Designing a minibinder against a CopG ribbon-helix-helix protein

A helical protein that mixes oily and charged side chains poses a chemical problem: a partner must cover nonpolar surface without stranding polar groups away from water. Here the target is a CopG domain-containing ribbon-helix-helix protein from Enterobacterales, and the binder has 89 residues. Every structure and outcome below is a model's prediction, not an experimental result.

Target: MSSKRPRTTLLLTEELLAALRSLSEASGMSMSSIVVKFLEPSIPVMKSLEKAFSSAQDSSVDSIQVLATDIVDLINNSVDKLNKEVNND

Starting binder: SPKKKKMAILQALFSIGFAADILKILVKLAPGALQIIKNVAEKNNKDLDYLESVTDDPDLLKAVDDLGDEDQEIIDEANEKMREQAAAA

Here is the predicted structure of the unmutated complex.
């Protein structure tokens, strides 16, 4: 097995690190896999946030519309995923 | 796999909570954002209220309630901040 994923180092609060360790032990997932699992669906929102911050000199209405669309898409996809998991029981 | 299903549910719940927090920040920073978010939600996801019908998780229900119940207060706070920024410029 090869790992080609990039690495980075994060300074975490002690409380967050302890929570990640506990969830890692309970779930059987690595802490890095937990972080990726939680943050990866938010990447479109992160990109839209970056654009909204960078475009403070430009029209904020367009940037807000893109961000709102990405937030609503995140909610819709998450609700669809939740419904799928609940109904597959 | 029961572990995969549990993590998928947790990922969806985390994403909904993250989106709720971002919406609160966005409305505080941009007075028109709440109406834009509502328009986008109506066009793409009339089912924000469905979050309450999918689960009884109190953290999820609070996130949905915060999106719906704080609209006017958030708008009022955002309008005051924008007025202060305009006066400072």
């Amino acid at each position: 097995m090869s790992s080609k994923r990039p690495r980075t180092t994060l300074l975490l609060t002690e409380e967050l690190l302890a929570a990640l360790r506990s969830l890692s032990e309970a779930s059987g997932m690595s802490m890095s896999s937990i972080v990726v699992k939680f943050l990866e669906p938010s990447i479109p929102v992160m990109k839209s946030l970056e654009k909204a911050f960078s475009s403070a000199q430009d029209s904020s209405v367009d940037s807000i519309q893109v961000l709102a669309t990405d937030i609503v898409d995140l909610i819709n996809n998450s609700v669809d995923k939740l419904n799928k998991e609940v109904n597959n029981d | 796999s029961p572990k995969k299903k549990k993590m998928a549910i947790l990922q969806a719940l985390f994403s909904i909570g993250f989106a709720a927090d971002i919406l609160k920040i966005l409305v505080k920073l941009a007075p028109g954002a709440l109406q834009i978010i509502k328009n986008v939600a109506e066009k793409n996801n009339k089912d924000l209220d469905y979050l309450e019908s999918v689960t009884d998780d109190p953290d999820l229900l609070k996130a949905v309630d915060d999106l719906g119940d704080e609209d006017q207060e958030i708008i009022d706070e955002a309008n005051e901040k924008m007025r202060e920024q305009a006066a400072a410029a």

Each round makes replacements in the working design, the best binder so far.

1. Problem: Does Gln11→Ile outperform the starting binder? Solution: No, they are predicted to perform alike. The replacement puts a hydrocarbon in place of an amide in the binder's first helix, but neither version docks convincingly, so contacts explain nothing. It is dropped.

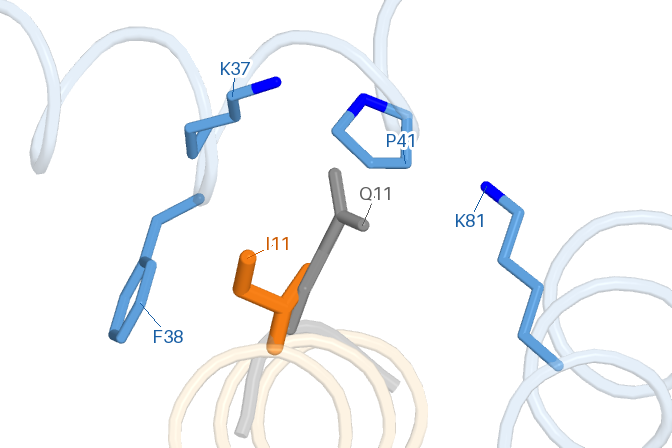
Gln11→Ile by target Lys37, Phe38, Pro41 and Lys81; in close-ups, old side chains are gray, new ones orange and target residues blue. Here and below, any dashes link polar atoms that lie close in one sampled model; some don't hold up in repeat predictions, and the text doesn't count them.

2. Problem: Ala12→Val makes a better binder. Agree or disagree? Solution: Disagree; predicted binding is worse. Valine adds branched bulk to the first helix, but without a reliable pose the cause is unknown. Ala12 stays.

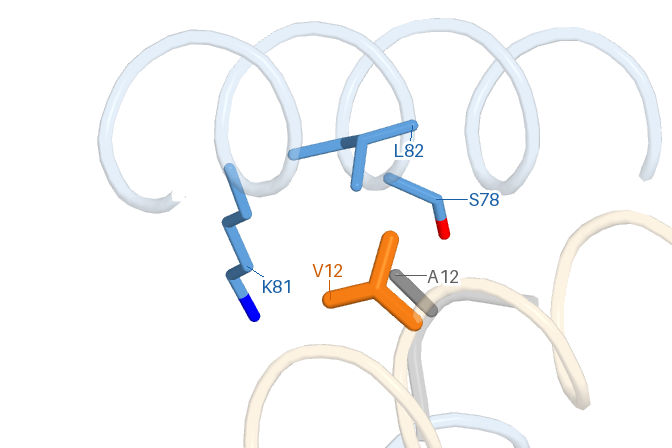
Ala12→Val by target Ser78, Lys81 and Leu82.

3. Problem: Should we expect Gln11→Glu to boost binding? Solution: No, expect no change. Adding a negative charge leaves the binder's placement unresolved, and the starting sequence stands.

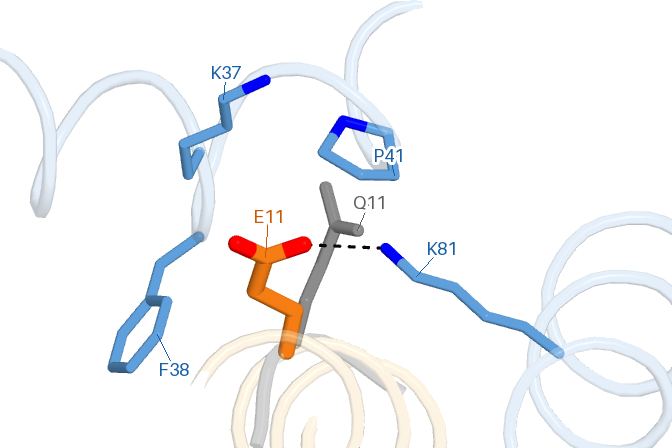
Gln11→Glu by target Lys37, Phe38, Pro41 and Lys81.

4. Problem: Is Ala8→Asn/Leu29→Arg/Asp47→Phe positive, negative or null for affinity? Solution: Positive, the model predicts. A credible pose appears. In the binder's first helix, Asn8 hydrogen-bonds to target Lys37 and Glu85, while Arg29 finds no lasting partner. In the second, Phe47 rests on target Ile75 and Val79, a patch that plausibly suits a ring better than a carboxylate. No single replacement can be credited, and all three enter the working design.

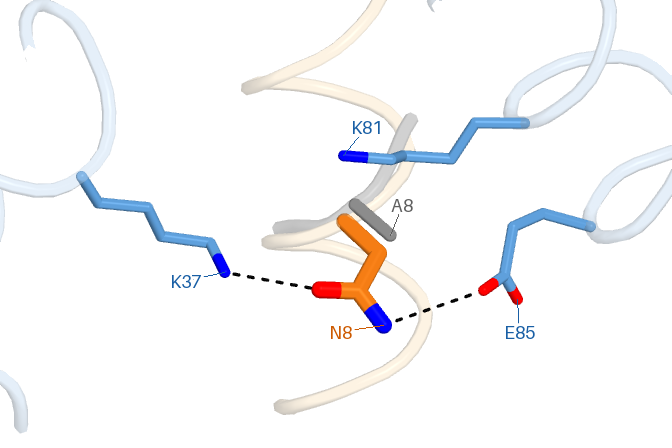
Ala8→Asn by target Lys37, Lys81 and Glu85.

5. Problem: Does Lys5→Ile/Asn8→Glu/Gln11→Asp bring about stronger binding? Solution: No, modelled binding weakens. The pose becomes uncertain. Binder Lys5 and Asn8 both hydrogen-bond to target Glu85, and Gln11 to target Lys37 and Lys81. Isoleucine lacks a side-chain donor, glutamate may repel Glu85, and aspartate may be too short. All are discarded.

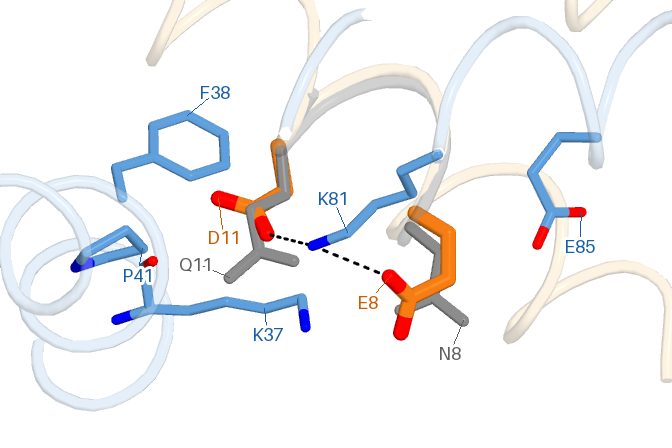
Gln11→Asp and Asn8→Glu by target Lys37, Lys81 and Glu85.

6. Problem: Does Gln11→Thr/Tyr50→Ala compromise recognition of the target? Solution: No, predicted recognition is unaffected. Thr11 still touches target Lys37 and Phe38 but lacks glutamine's hydrogen bonds. In the second helix, Ala50 only grazes the target, whereas tyrosine lies against its Val79 and Asn83. Those contacts seem dispensable here, but the working design stays.

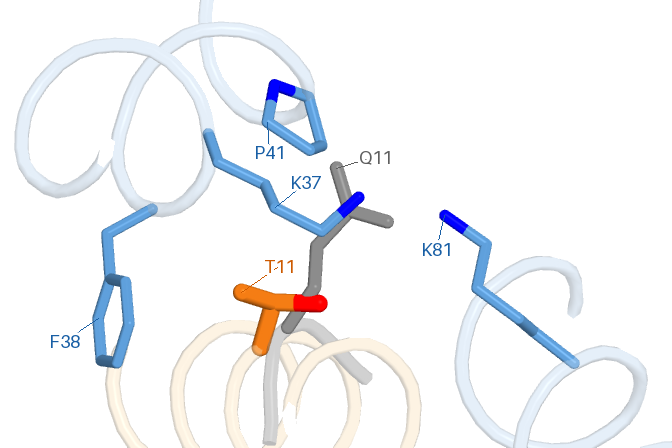
Gln11→Thr by target Lys37, Phe38, Pro41 and Lys81.

7. Problem: Does Gln11→Glu/Ser15→Asn/Val54→Ile outperform the working design? Solution: Yes, it is predicted to. Glu11 turns glutamine's hydrogen bonds into salt bridges with target Lys37 and Lys81. Asn15 keeps serine's contact with target Leu74, reaches Pro41 and hydrogen-bonds to the Phe38 backbone. Binder position 54 has no stable contact either way. Glu11 does nothing in round 3, so any benefit may require an established pose or its companions. All three are kept.

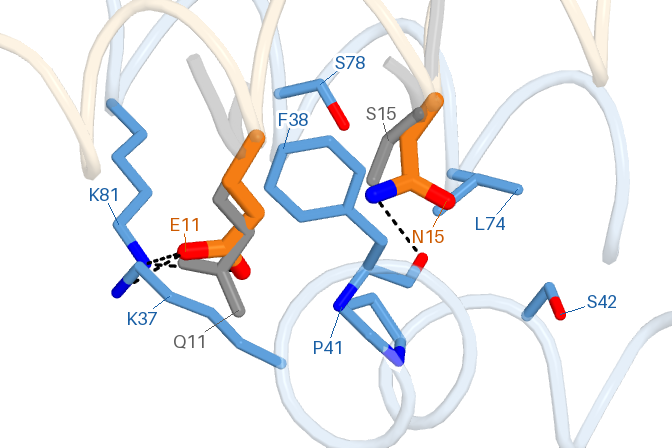
Gln11→Glu and Ser15→Asn by target Lys37, Phe38, Leu74 and Lys81.

8. Problem: Leu10→Phe/Glu11→Asn/Ile16→Met makes a better binder. Agree or disagree? Solution: Disagree; predicted binding is far worse. No dependable pose survives. Neutral asparagine cannot reproduce Glu11's salt bridges, methionine may fit target Ser78 and Val79 less well than Ile16, and phenylalanine enlarges a residue that only brushes target Leu23 and Phe38. The causes cannot be separated, and none is kept.

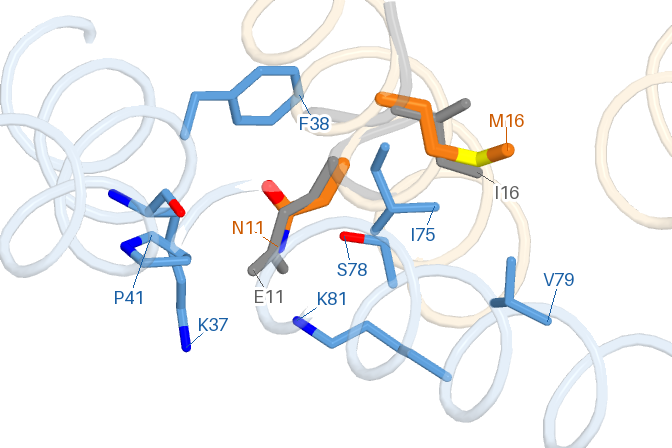
Glu11→Asn and Ile16→Met by target Lys37, Ser78, Val79 and Lys81.

9. Problem: Should we expect Phe47→Tyr to boost binding? Solution: Yes, a large boost is predicted. The ring keeps target Ile75, adds Val79 and now hydrogen-bonds to Asn76. A hydroxyl probably suits this border between oily and polar surface. Contacts also shift at the binder's N-terminus, so the new bond may not explain everything. Tyr47 is carried forward.

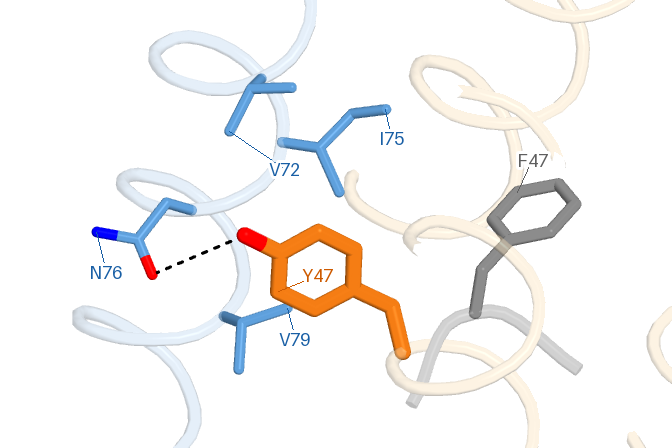
Phe47→Tyr by target Ile75, Asn76 and Val79, with the old binder laid onto the new pose.

10. Problem: Is Gly32→Asn positive, negative or null for affinity? Solution: Null, by prediction. In the loop between the binder's helices, glycine skims target Val61; asparagine packs against it and hydrogen-bonds to the Ser59 backbone. That bond may merely replace one to water. Gly32 stays.

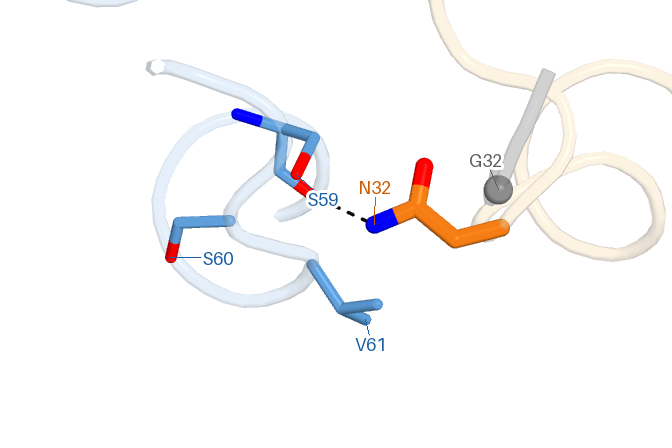
Gly32→Asn by target Ser59, Ser60 and Val61.

11. Problem: Does Met7→Leu/Leu10→Phe/Leu26→Ile bring about stronger binding? Solution: No; computed binding matches the working design. Leu7 keeps target Lys37 but loses Leu23 and Phe38. Phe10 still meets target Phe38, and Ile26 still meets Ile64 and Leu67. Binder Arg29 gains backbone partners in the target's loop, without net benefit. Nothing is kept, though tolerance of Phe10 suggests that round 8's loss involves the other replacements.

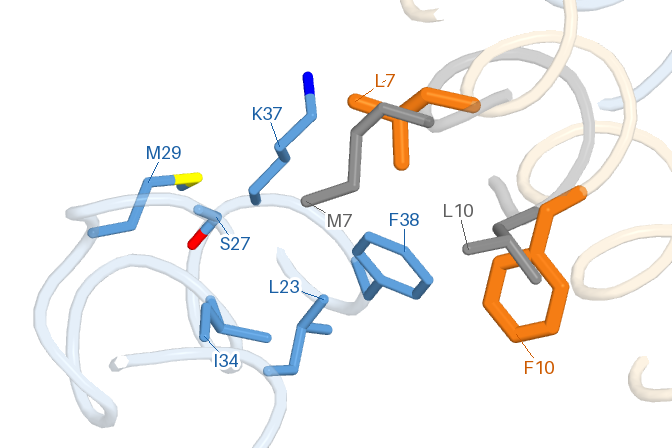
Met7→Leu and Leu10→Phe by target Leu23, Lys37 and Phe38.

12. Problem: Does Phe14→Leu/Phe18→His/Arg29→Ala compromise recognition? Solution: Yes, predicted recognition suffers severely. The binder no longer docks reliably. In the working design, Phe14 covers target Phe38 and Leu39, Phe18 covers Ser42 and Val45, and Arg29 lies on Phe53. Smaller or more polar side chains probably leave these surfaces poorly covered, though blame cannot be apportioned. All are rejected.

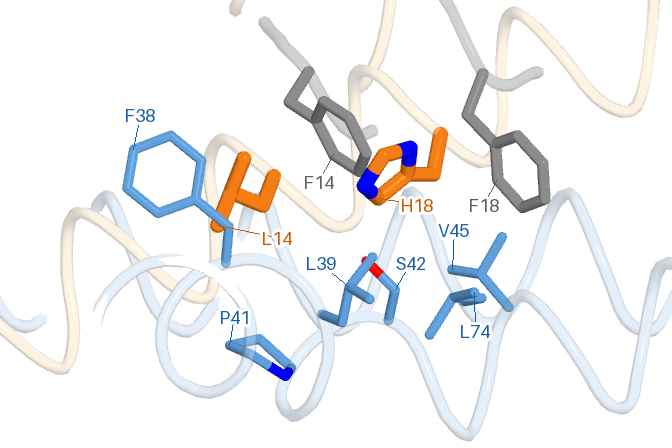
Phe18→His and Phe14→Leu by target Phe38, Leu39, Ser42 and Val45.

13. Problem: Does Lys43→Ile outperform the working design? Solution: No, the model rates them alike. Both side chains reach from the second helix to target Val72, so lysine's hydrocarbon stem apparently suffices. Lys43 stays.

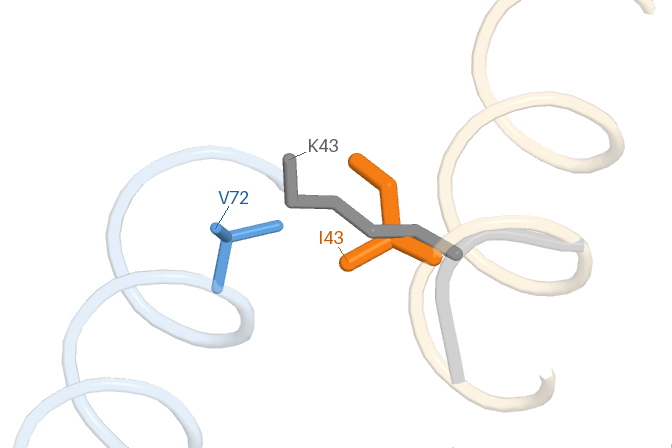
Lys43→Ile by target Val72.

14. Problem: Ala12→Val/Leu26→Met makes a better binder. Agree or disagree? Solution: Agree, predicted binding improves. Where alanine scarcely reaches target Ser78, Val12 packs against Ser78, Val79 and Leu82. Flexible Met26 retains target Ile64 and Leu67 and extends to Phe53. Fuller nonpolar packing is a plausible reason, though neither replacement is isolated here. Val12 alone does harm in round 2, so its effect seems to depend on context. Both are kept.

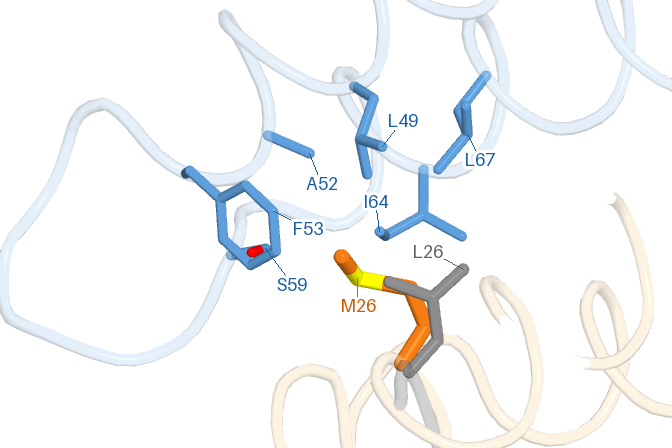
Leu26→Met by target Phe53, Ile64 and Leu67.

15. Problem: Should we expect Met26→Trp/Lys43→Ile to boost binding? Solution: No, expect no change. Trp26 gains target Leu49 and Ala52 but gives up Leu67, and Ile43 hardly reaches Val72. Binder Arg29 also loses hydrogen bonds to the target's loop. Gains and losses may cancel, and the working design stands.

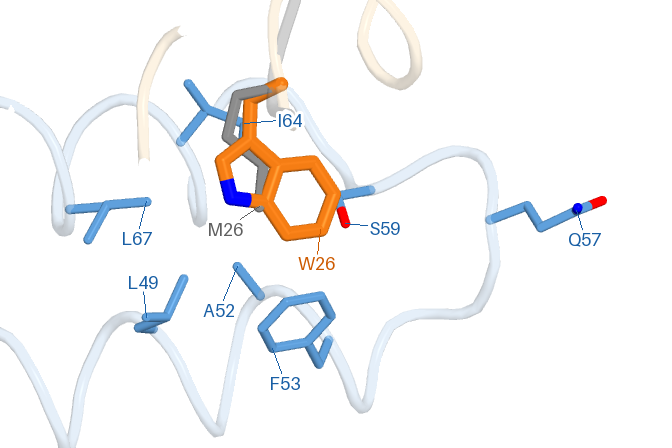
Met26→Trp by target Leu49, Ala52, Phe53, Ile64 and Leu67.

16. Problem: Is Ser1→Asn/Lys43→Gln positive, negative or null for affinity? Solution: Most likely null, as modelled. The binder's first residue bonds to target Glu85 through its backbone, which either amino acid can supply. Gln43, like lysine, touches target Val72. Neither is adopted.

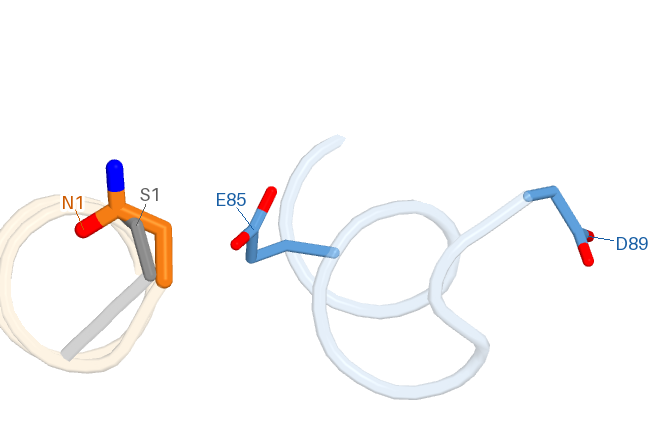
Ser1→Asn by target Glu85 and Asp89.

17. Problem: Does Phe14→Ala/Pro31→Trp bring about stronger binding? Solution: No, predicted binding weakens. Ala14 loses target Leu39 and nearly loses Phe38, and binder Met7 and Leu10 also leave Phe38. In the binder's loop, Trp31 trades proline's contact with target Asp58 for Ala52, Phe53 and Ile64. Uncovering Phe38 is a likely cause, consistent with round 12, although the loop change could contribute. Both are discarded.

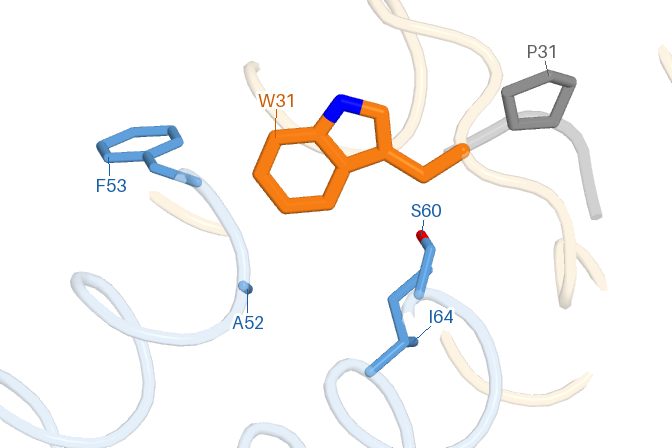
Pro31→Trp by target Ala52, Phe53 and Ile64, with the old binder laid onto the new pose.

The best design comes from round 14, with a confidently modelled interface and far better predicted binding than the start.

Final binder: SPKKKKMNILEVLFNIGFAADILKIMVKRAPGALQIIKNVAEKNNKYLDYLESITDDPDLLKAVDDLGDEDQEIIDEANEKMREQAAAA

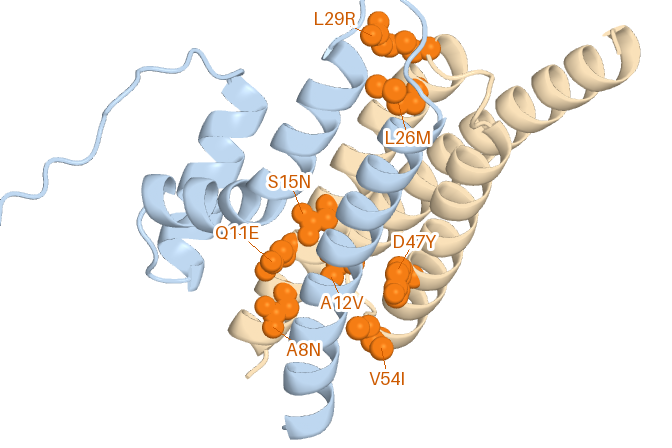
The final complex, with the target pale blue, the binder pale orange and side chains that differ from the start as orange spheres.

The predictions favor a nonpolar face along the binder's first helix: aromatic rings at 14 and 18 against target Phe38, Leu39 and Val45, valine at 12 against Val79 and Leu82, and methionine at 26 among Phe53, Ile64 and Leu67. Polar support comes from binder Glu11 between target Lys37 and Lys81, Asn15 (now bonded to target Ser78) and Arg29 along the target's loop. These preferences are inferred from grouped replacements. The clearest single preference is tyrosine at binder position 47, covering target Ile75 and Val79 while hydrogen-bonding to Asn76.

The predictions disfavor combinations that shrink binder Phe14, put Asp or Asn at position 11, or bring an acid toward target Glu85. Binder positions 1, 32 and 43 appear tolerant, and extra contacts alone need not improve predicted binding.